Biochemist: The target is a biotin carboxylation domain-containing protein from Adineta: MFKSVLIANRGEIVIRVARTLRQLGIESIGIYSEADRYSDHVIAVDRAIELKGAPSGEIYLHGDLIIEIAKKEKAEAVFPGYGFLSENADFAQDCESAGLCFIGITSEQI

The starting minibinder is: MRRRLAAGVVLNAISMALIPDIFKDDPRARALLAREMIGELKELREESKGSPRLYRKAEELLRDSERMYRRAIEEARRR

The two are predicted to dock like this:
């Protein structure tokens, strides 16, 4: 079983996924833009990392930054949720190439 | 291989937690998704026989998915 999973999303889905990961004994790593600093999902995860280096509206779509942080924080897998990068085959491949397990629908399944 | 099995279990656990709310008013969608999960979980259970924790979780999720399917079909029948 994974030790930690980064949740590459925001809002209610992160809260629910963090709860599920905790029940599985898996550490949740969340991300947030500056605009979401006080959002409930930030306190719902076990660790929350603010992402900078792009406009707040683009943070959750910035795959390279997300992968960089996932590697720095030693996440073993990335869960994209829905929307944002969840259906992005390039991002899924980039995660796998970086040694991160992508938990979601792969391009091969589409 | 063990990463793939763990990813499958985690994904199905998350799906079981999210599907009832996302598709609250769509029992046909819940039935279709539950049937798909049942198929995946049977494979995951078989492949997880060497990992007692993964095997047990796959069995629990399989029972949950079968229950979701049955309830979704019953609800769709009423409509």

Structural biologist: Every structure and binding outcome here is predicted, not measured.

Biochemist: The first step swaps binder leucine 11 to phenylalanine, alanine 13 to glutamate and leucine 18 to glutamate. In which direction does that push binding?

Structural biologist: Sharply downward, in the prediction. Leu11 originally rests against target Ile103, Leu18 against target Ile13 and Arg16, and Ala13 grazes target Thr20 and Leu24. The variant cannot be placed reliably, so contacts cannot single out a culprit.

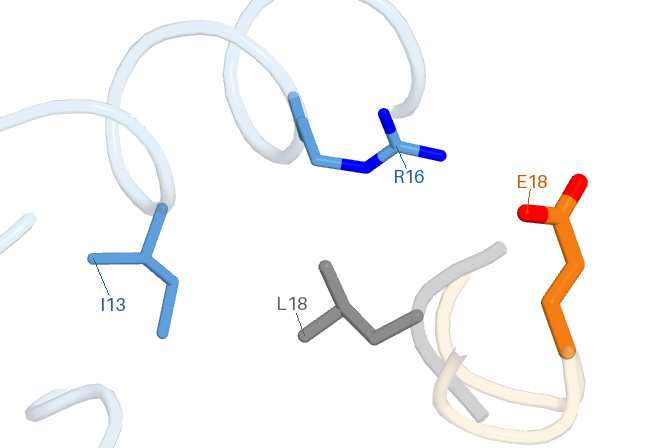
Leucine 18 to glutamate is overlaid on the earlier pose near target Ile13 and Arg16, with the old side chain gray, the new orange and the target blue. Only one of the repeated predictions is pictured each time, with dashes for its possible hydrogen bonds; the text counts only contacts that most of the models share.

Biochemist: How does alanine 6 to glutamate stack up against the starting design?

Structural biologist: Roughly level in predicted binding. Glutamate keeps alanine's contact with target Phe2, adds Met1 and hydrogen-bonds to both backbones, without evident benefit.

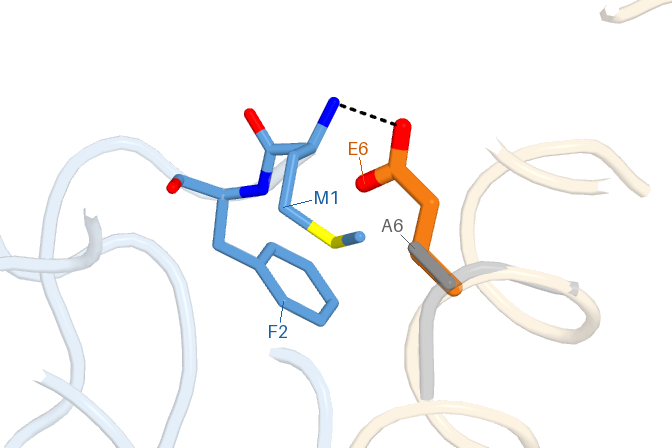
Alanine 6 to glutamate appears beside target Met1 and Phe2.

Biochemist: True or false: with alanine 7 to valine, the binder no longer binds as well.

Structural biologist: True, it is predicted to bind less well. Either residue touches target Phe2, but binder Arg3 loses its hydrogen bond to the target's Gly99 backbone. Branched valine may nudge the first helix.

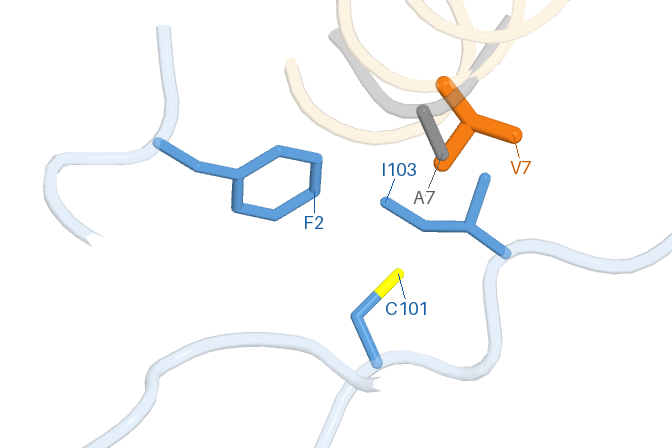
Alanine 7 to valine is shown with target Phe2, Cys101 and Ile103.

Biochemist: Tell me whether swapping arginine 3 to leucine, alanine 7 to tyrosine and leucine 11 to tyrosine leaves binding better or worse.

Structural biologist: Worse, as modelled. Position 3 trades target Gly99 and Cys101 for Phe2, losing its hydrogen bond. Position 7 moves from target Phe2 to Cys101 and Ile103, and position 11 from Ile103 to Ile105. Perhaps the rings force the helix to sit differently.

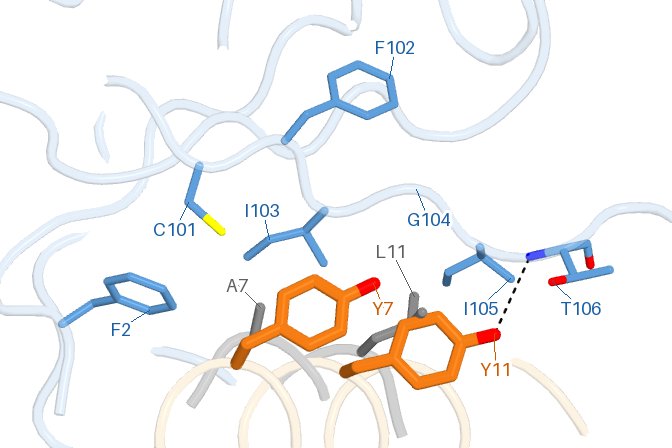
Leucine 11 to tyrosine and alanine 7 to tyrosine appear with target Cys101, Ile103 and Ile105.

Biochemist: What follows from valine 9 to isoleucine, alanine 17 to tyrosine and leucine 18 to methionine?

Structural biologist: Decline, by prediction. Position 9 still grazes target Met1, Tyr17 gains a hydrogen bond to target Gln23, and Met18 exchanges target Arg16 for Tyr82. Binder Leu11 and Ile22 lose their hold on target Ile103 and Tyr82, which may outweigh the gains.

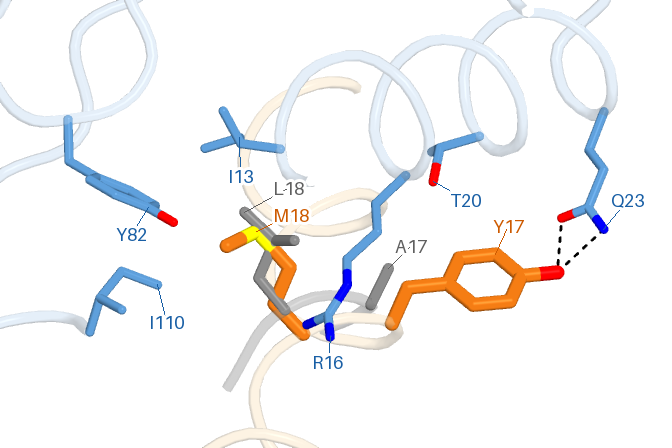
Leucine 18 to methionine and alanine 17 to tyrosine appear with target Ile13, Thr20, Gln23 and Tyr82.

Biochemist: Which way do arginine 2 to lysine, aspartate 21 to glutamate and arginine 53 to glutamate push binding?

Structural biologist: Upward, in the model, so all three carry forward into the best design so far. Position 21 keeps its salt bridge to target Arg16, position 2 still has no stable contact, and position 53 loses its hydrogen bond to the target's Leu24 backbone. Glutamate's longer reach might suit Arg16, but no swap is isolated.

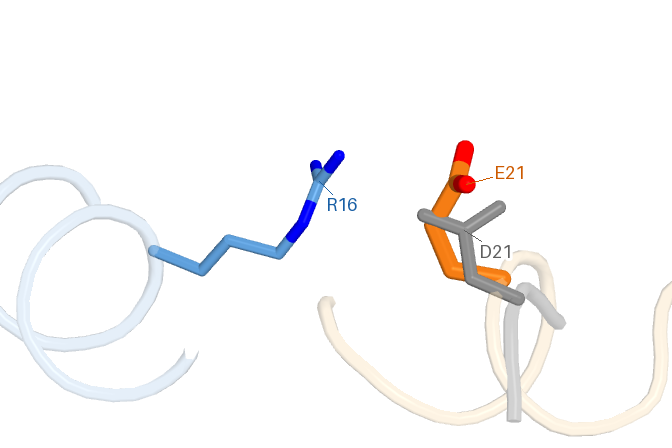
Aspartate 21 to glutamate is drawn beside target Arg16.

Biochemist: How does isoleucine 19 to tryptophan compare with that new design?

Structural biologist: Behind it in predicted binding. Isoleucine has no lasting partner, while tryptophan hydrogen-bonds to target Tyr82. However, binder Glu21 loses its salt bridge to target Arg16, apparently a poor trade.

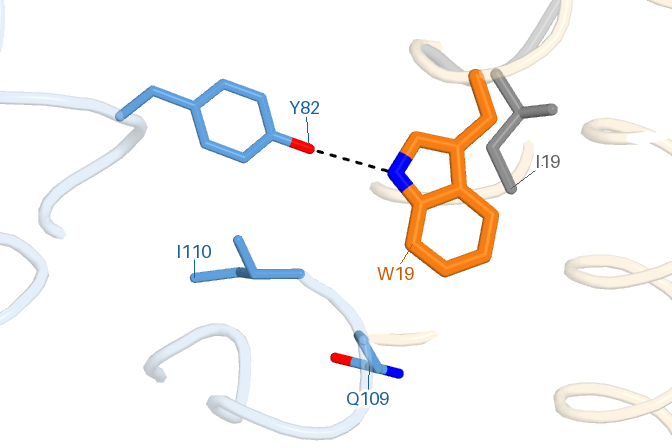
Isoleucine 19 to tryptophan appears with target Tyr82, Gln109 and Ile110.

Biochemist: True or false: arginine 3 to leucine alone weakens binding.

Structural biologist: True, as computed. In the best design so far, Arg3 touches target Phe2 and Cys101, forms a salt bridge with Glu96 and hydrogen-bonds to the Leu100 backbone. Leucine retains only Phe2, suggesting that arginine's charged tip matters.

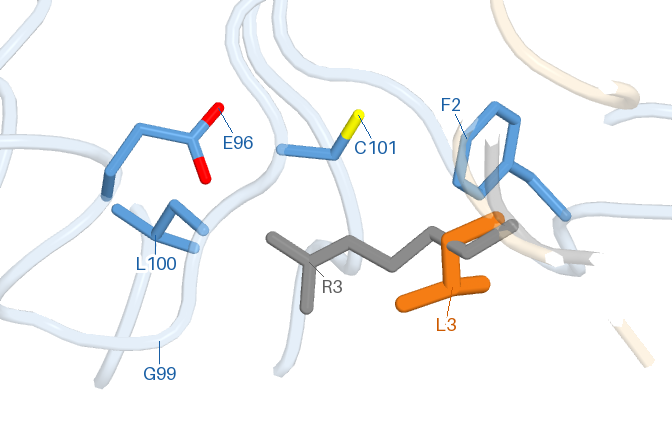
Arginine 3 to leucine is shown with target Phe2, Glu96, Leu100 and Cys101.

Biochemist: Is binding better or worse with arginine 3 to methionine, valine 10 to lysine and glutamate 21 to methionine?

Structural biologist: Far worse, by prediction, with no dependable complex. The methionines cannot form the salt bridges to target Glu96 and Arg16, and lysine brings charge where Val10 meets hydrophobic target Phe2 and Ile103. Any of these could contribute.

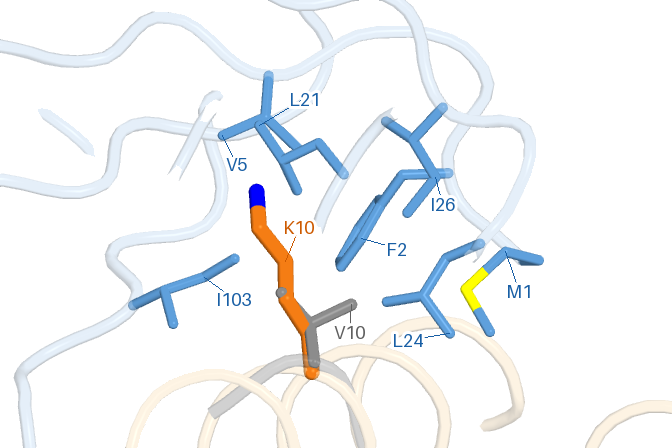
Valine 10 to lysine is overlaid on the earlier pose near target Phe2 and Ile103.

Biochemist: Briefly describe the consequence of alanine 17 to proline, glutamate 40 to proline and leucine 54 to lysine.

Structural biologist: Steep predicted decline, with no trustworthy placement. Ala17 only brushes target Thr20, Leu54 brushes target Met1, and Glu40 has no stable partner. Proline lacks the backbone hydrogen that helices rely on, so the first two helices may be disrupted.

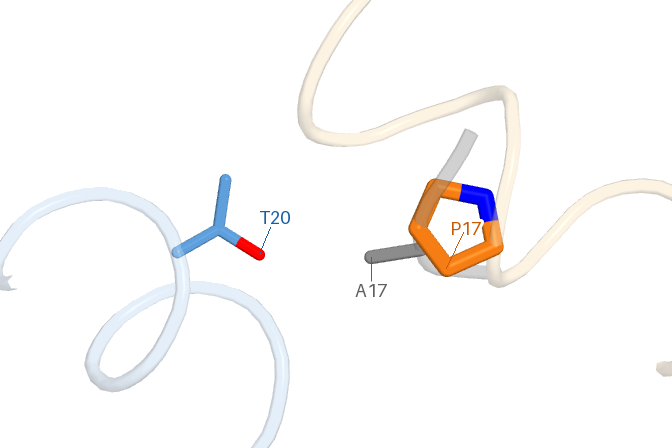
Alanine 17 to proline appears beside target Thr20.

Biochemist: Where do valine 10 to leucine, leucine 11 to methionine and leucine 18 to glutamate push binding?

Structural biologist: Nowhere much; the prediction stays put. Leu10 keeps target Phe2 and Ile103, and Met11 adds target Phe79. Glu18 forms a salt bridge with target Arg16 as binder Glu21 loses its own, so the two may cancel. Glu18, also in the first step, is evidently tolerable here.

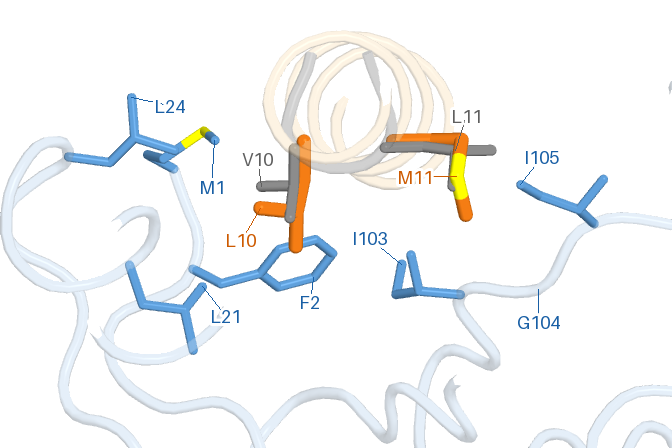
Valine 10 to leucine and leucine 11 to methionine appear with target Phe2, Ile103 and Ile105.

Biochemist: How does glutamate 36 to alanine stack up against the best design so far?

Structural biologist: Roughly level, as modelled. Neither residue steadily contacts the target from the second helix. Elsewhere, binder Lys57 gains target Met1 while binder Leu11 loses target Ile105.

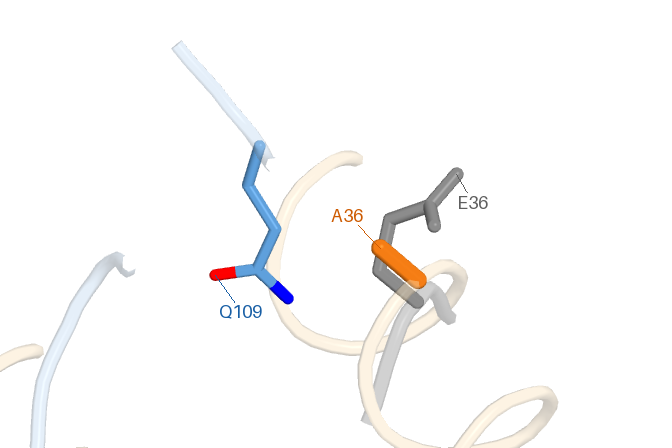
Glutamate 36 to alanine is drawn with target Gln109.

Biochemist: True or false: with leucine 33 to glycine, the binder no longer binds as well.

Structural biologist: False; it is expected to bind about equally. Leu33's contact with target Gln109 disappears, as does binder Arg3's with target Phe2, so both seem dispensable.

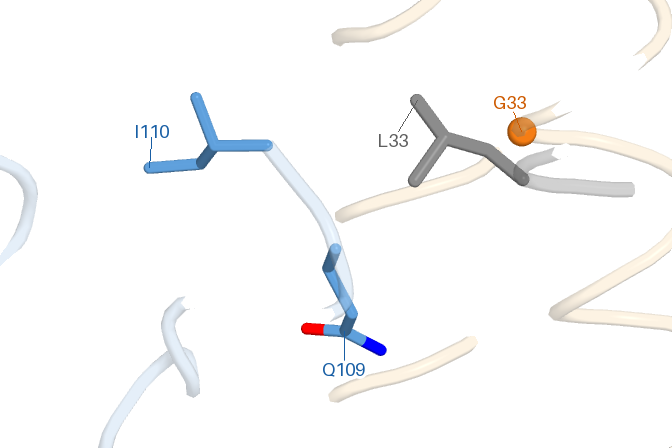
Leucine 33 to glycine appears with target Gln109 and Ile110.

Biochemist: Do leucine 11 to lysine, isoleucine 22 to leucine and isoleucine 73 to valine leave binding better or worse?

Structural biologist: Neither; predicted binding looks about equal. Position 11 loosens from target Ile103 through Ile105, position 22 leaves target Tyr82, and position 73 stays uninvolved. Binder Ser15 gains a hydrogen bond to target Gln109, possibly compensating, although binder Glu36 approaches the similarly charged target Glu108.

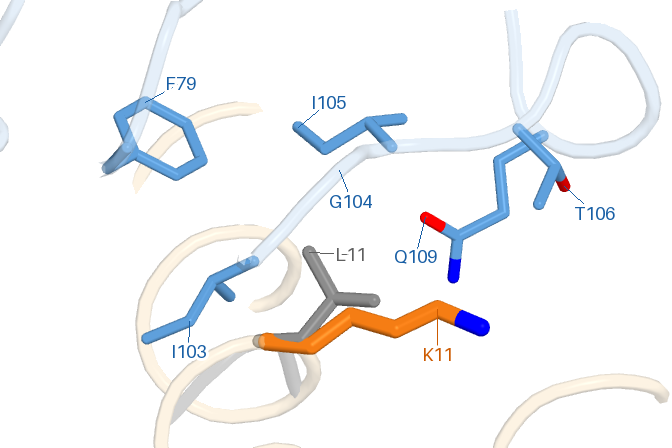
Leucine 11 to lysine is shown with target Ile103, Gly104, Ile105 and Gln109.

Biochemist: What is the effect of lysine 57 to arginine?

Structural biologist: None, to judge by the prediction. Both lie against target Leu24 from the third helix, and arginine's added hydrogen bond to that backbone brings no clear advantage.

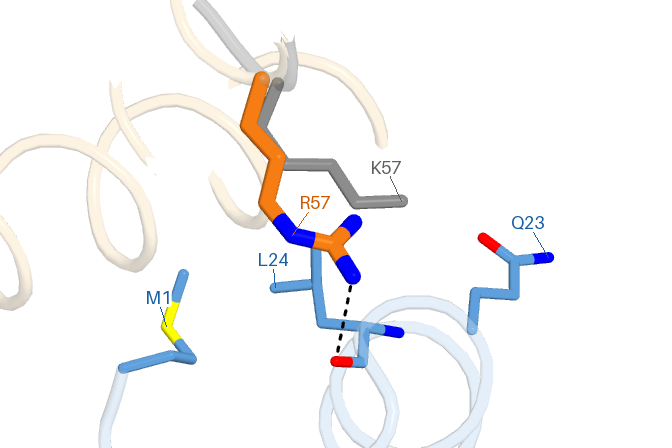
Lysine 57 to arginine appears with target Met1, Gln23 and Leu24.

Biochemist: In which direction do alanine 6 to serine, leucine 18 to phenylalanine and leucine 33 to tyrosine move binding?

Structural biologist: Downward, as computed. Ser6 keeps target Met1 and Phe2, Phe18 trades target Tyr82 for Val17, and Tyr33 leaves target Gln109. Binder Val10 also loses target Phe2, perhaps a sign of poorer hydrophobic fit.

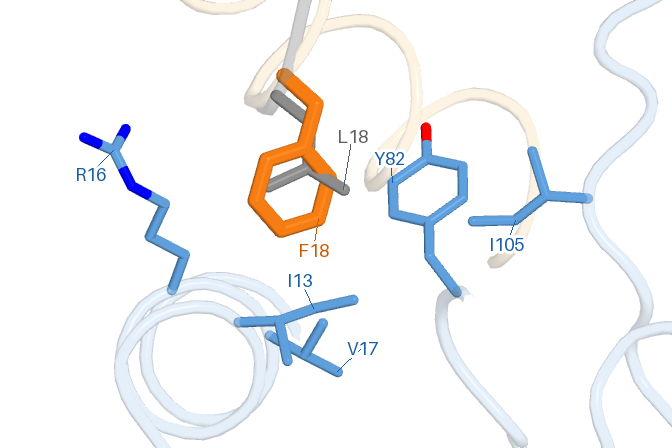
Leucine 18 to phenylalanine is drawn with target Ile13, Arg16, Val17 and Tyr82.

Biochemist: How does glutamate 36 to serine compare with the best design so far?

Structural biologist: About level in modelled binding. Like glutamate and alanine here, serine finds no steady partner.

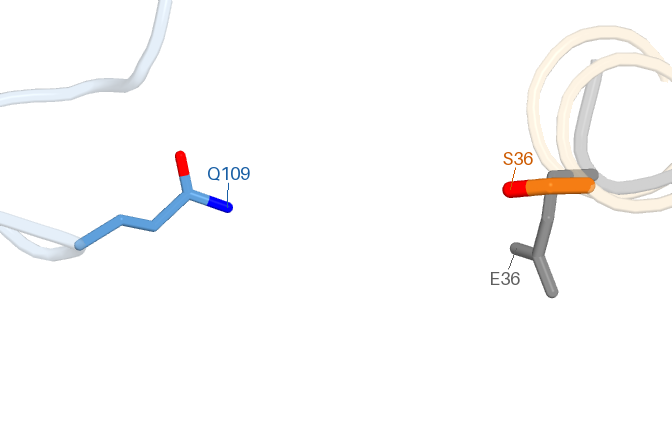
Glutamate 36 to serine appears with target Gln109.

Biochemist: True or false: glutamate 21 to tryptophan weakens binding.

Structural biologist: False; it is predicted to bind better, and the swap is kept. The salt bridge goes, but tryptophan still lies against target Arg16 and adds Glu12 and Ile13, while binder Leu18 gains target Val17. A broad ring covering that target helix seems worth more than the charge pair.

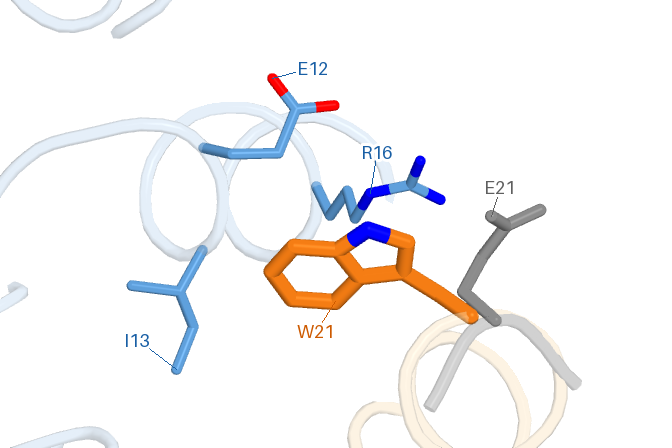
Glutamate 21 to tryptophan is shown with target Glu12, Ile13 and Arg16.

Biochemist: Tell me whether adding phenylalanine 23 to leucine, alanine 29 to arginine and lysine 57 to leucine leaves binding better or worse.

Structural biologist: Better, by prediction, so all three stay. Position 23 gives up target Ile110, and position 29 has no stable contact either way. Leu57 keeps target Leu24 but releases Met1, which binder Val10 picks up. Pairing two leucines may help, though the contacts do not settle the credit.

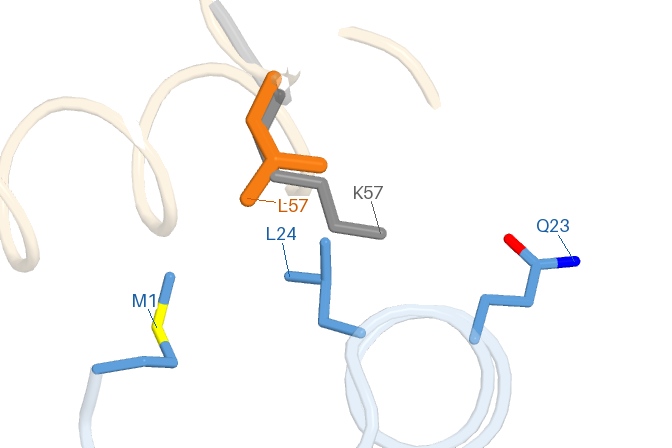
Lysine 57 to leucine appears with target Met1, Gln23 and Leu24.

Biochemist: Which design is best overall?

Structural biologist: That one, with far better predicted binding than the start. It carries Lys2, Trp21, Leu23, Arg29, Glu53 and Leu57: MKRRLAAGVVLNAISMALIPWILKDDPRRRALLAREMIGELKELREESKGSPELYRLAEELLRDSERMYRRAIEEARRR

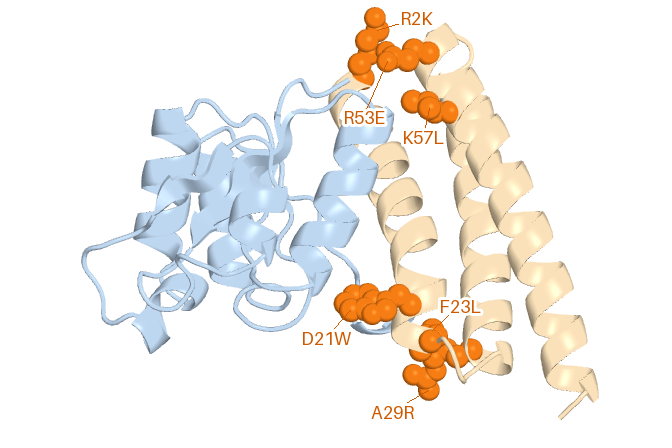
The final complex shows the target in pale blue and the binder in pale orange, with changed side chains as orange spheres.

Biochemist: So what does this target want from a binder?

Structural biologist: The predictions favor a largely hydrophobic face on the first helix. Small Ala6 and Ala7 meet target Phe2, with position 6 also accepting glutamate. Aliphatic Val10 and Leu11 cover target Phe2 and Ile103 through Ile105, though position 11 tolerates lysine in one combination. Ile14, never varied, meets target Val17 and Phe79. Leu18 and a broad aromatic at 21 cover target Ile13 and Arg16, while Ile22 reaches target Tyr82 and Ile110. Arginine is favored over leucine at 3, although its polar contacts are absent from the final model. From the third helix, Leu57 meets target Leu24.

The predictions argue against valine at 7 and tryptophan at 19. From combined swaps only, they also caution against helix prolines, charge at 10 and aromatic rings at 7, 11, 17 or 18. An extra hydrogen bond alone earns little in these models, particularly when existing contacts are lost.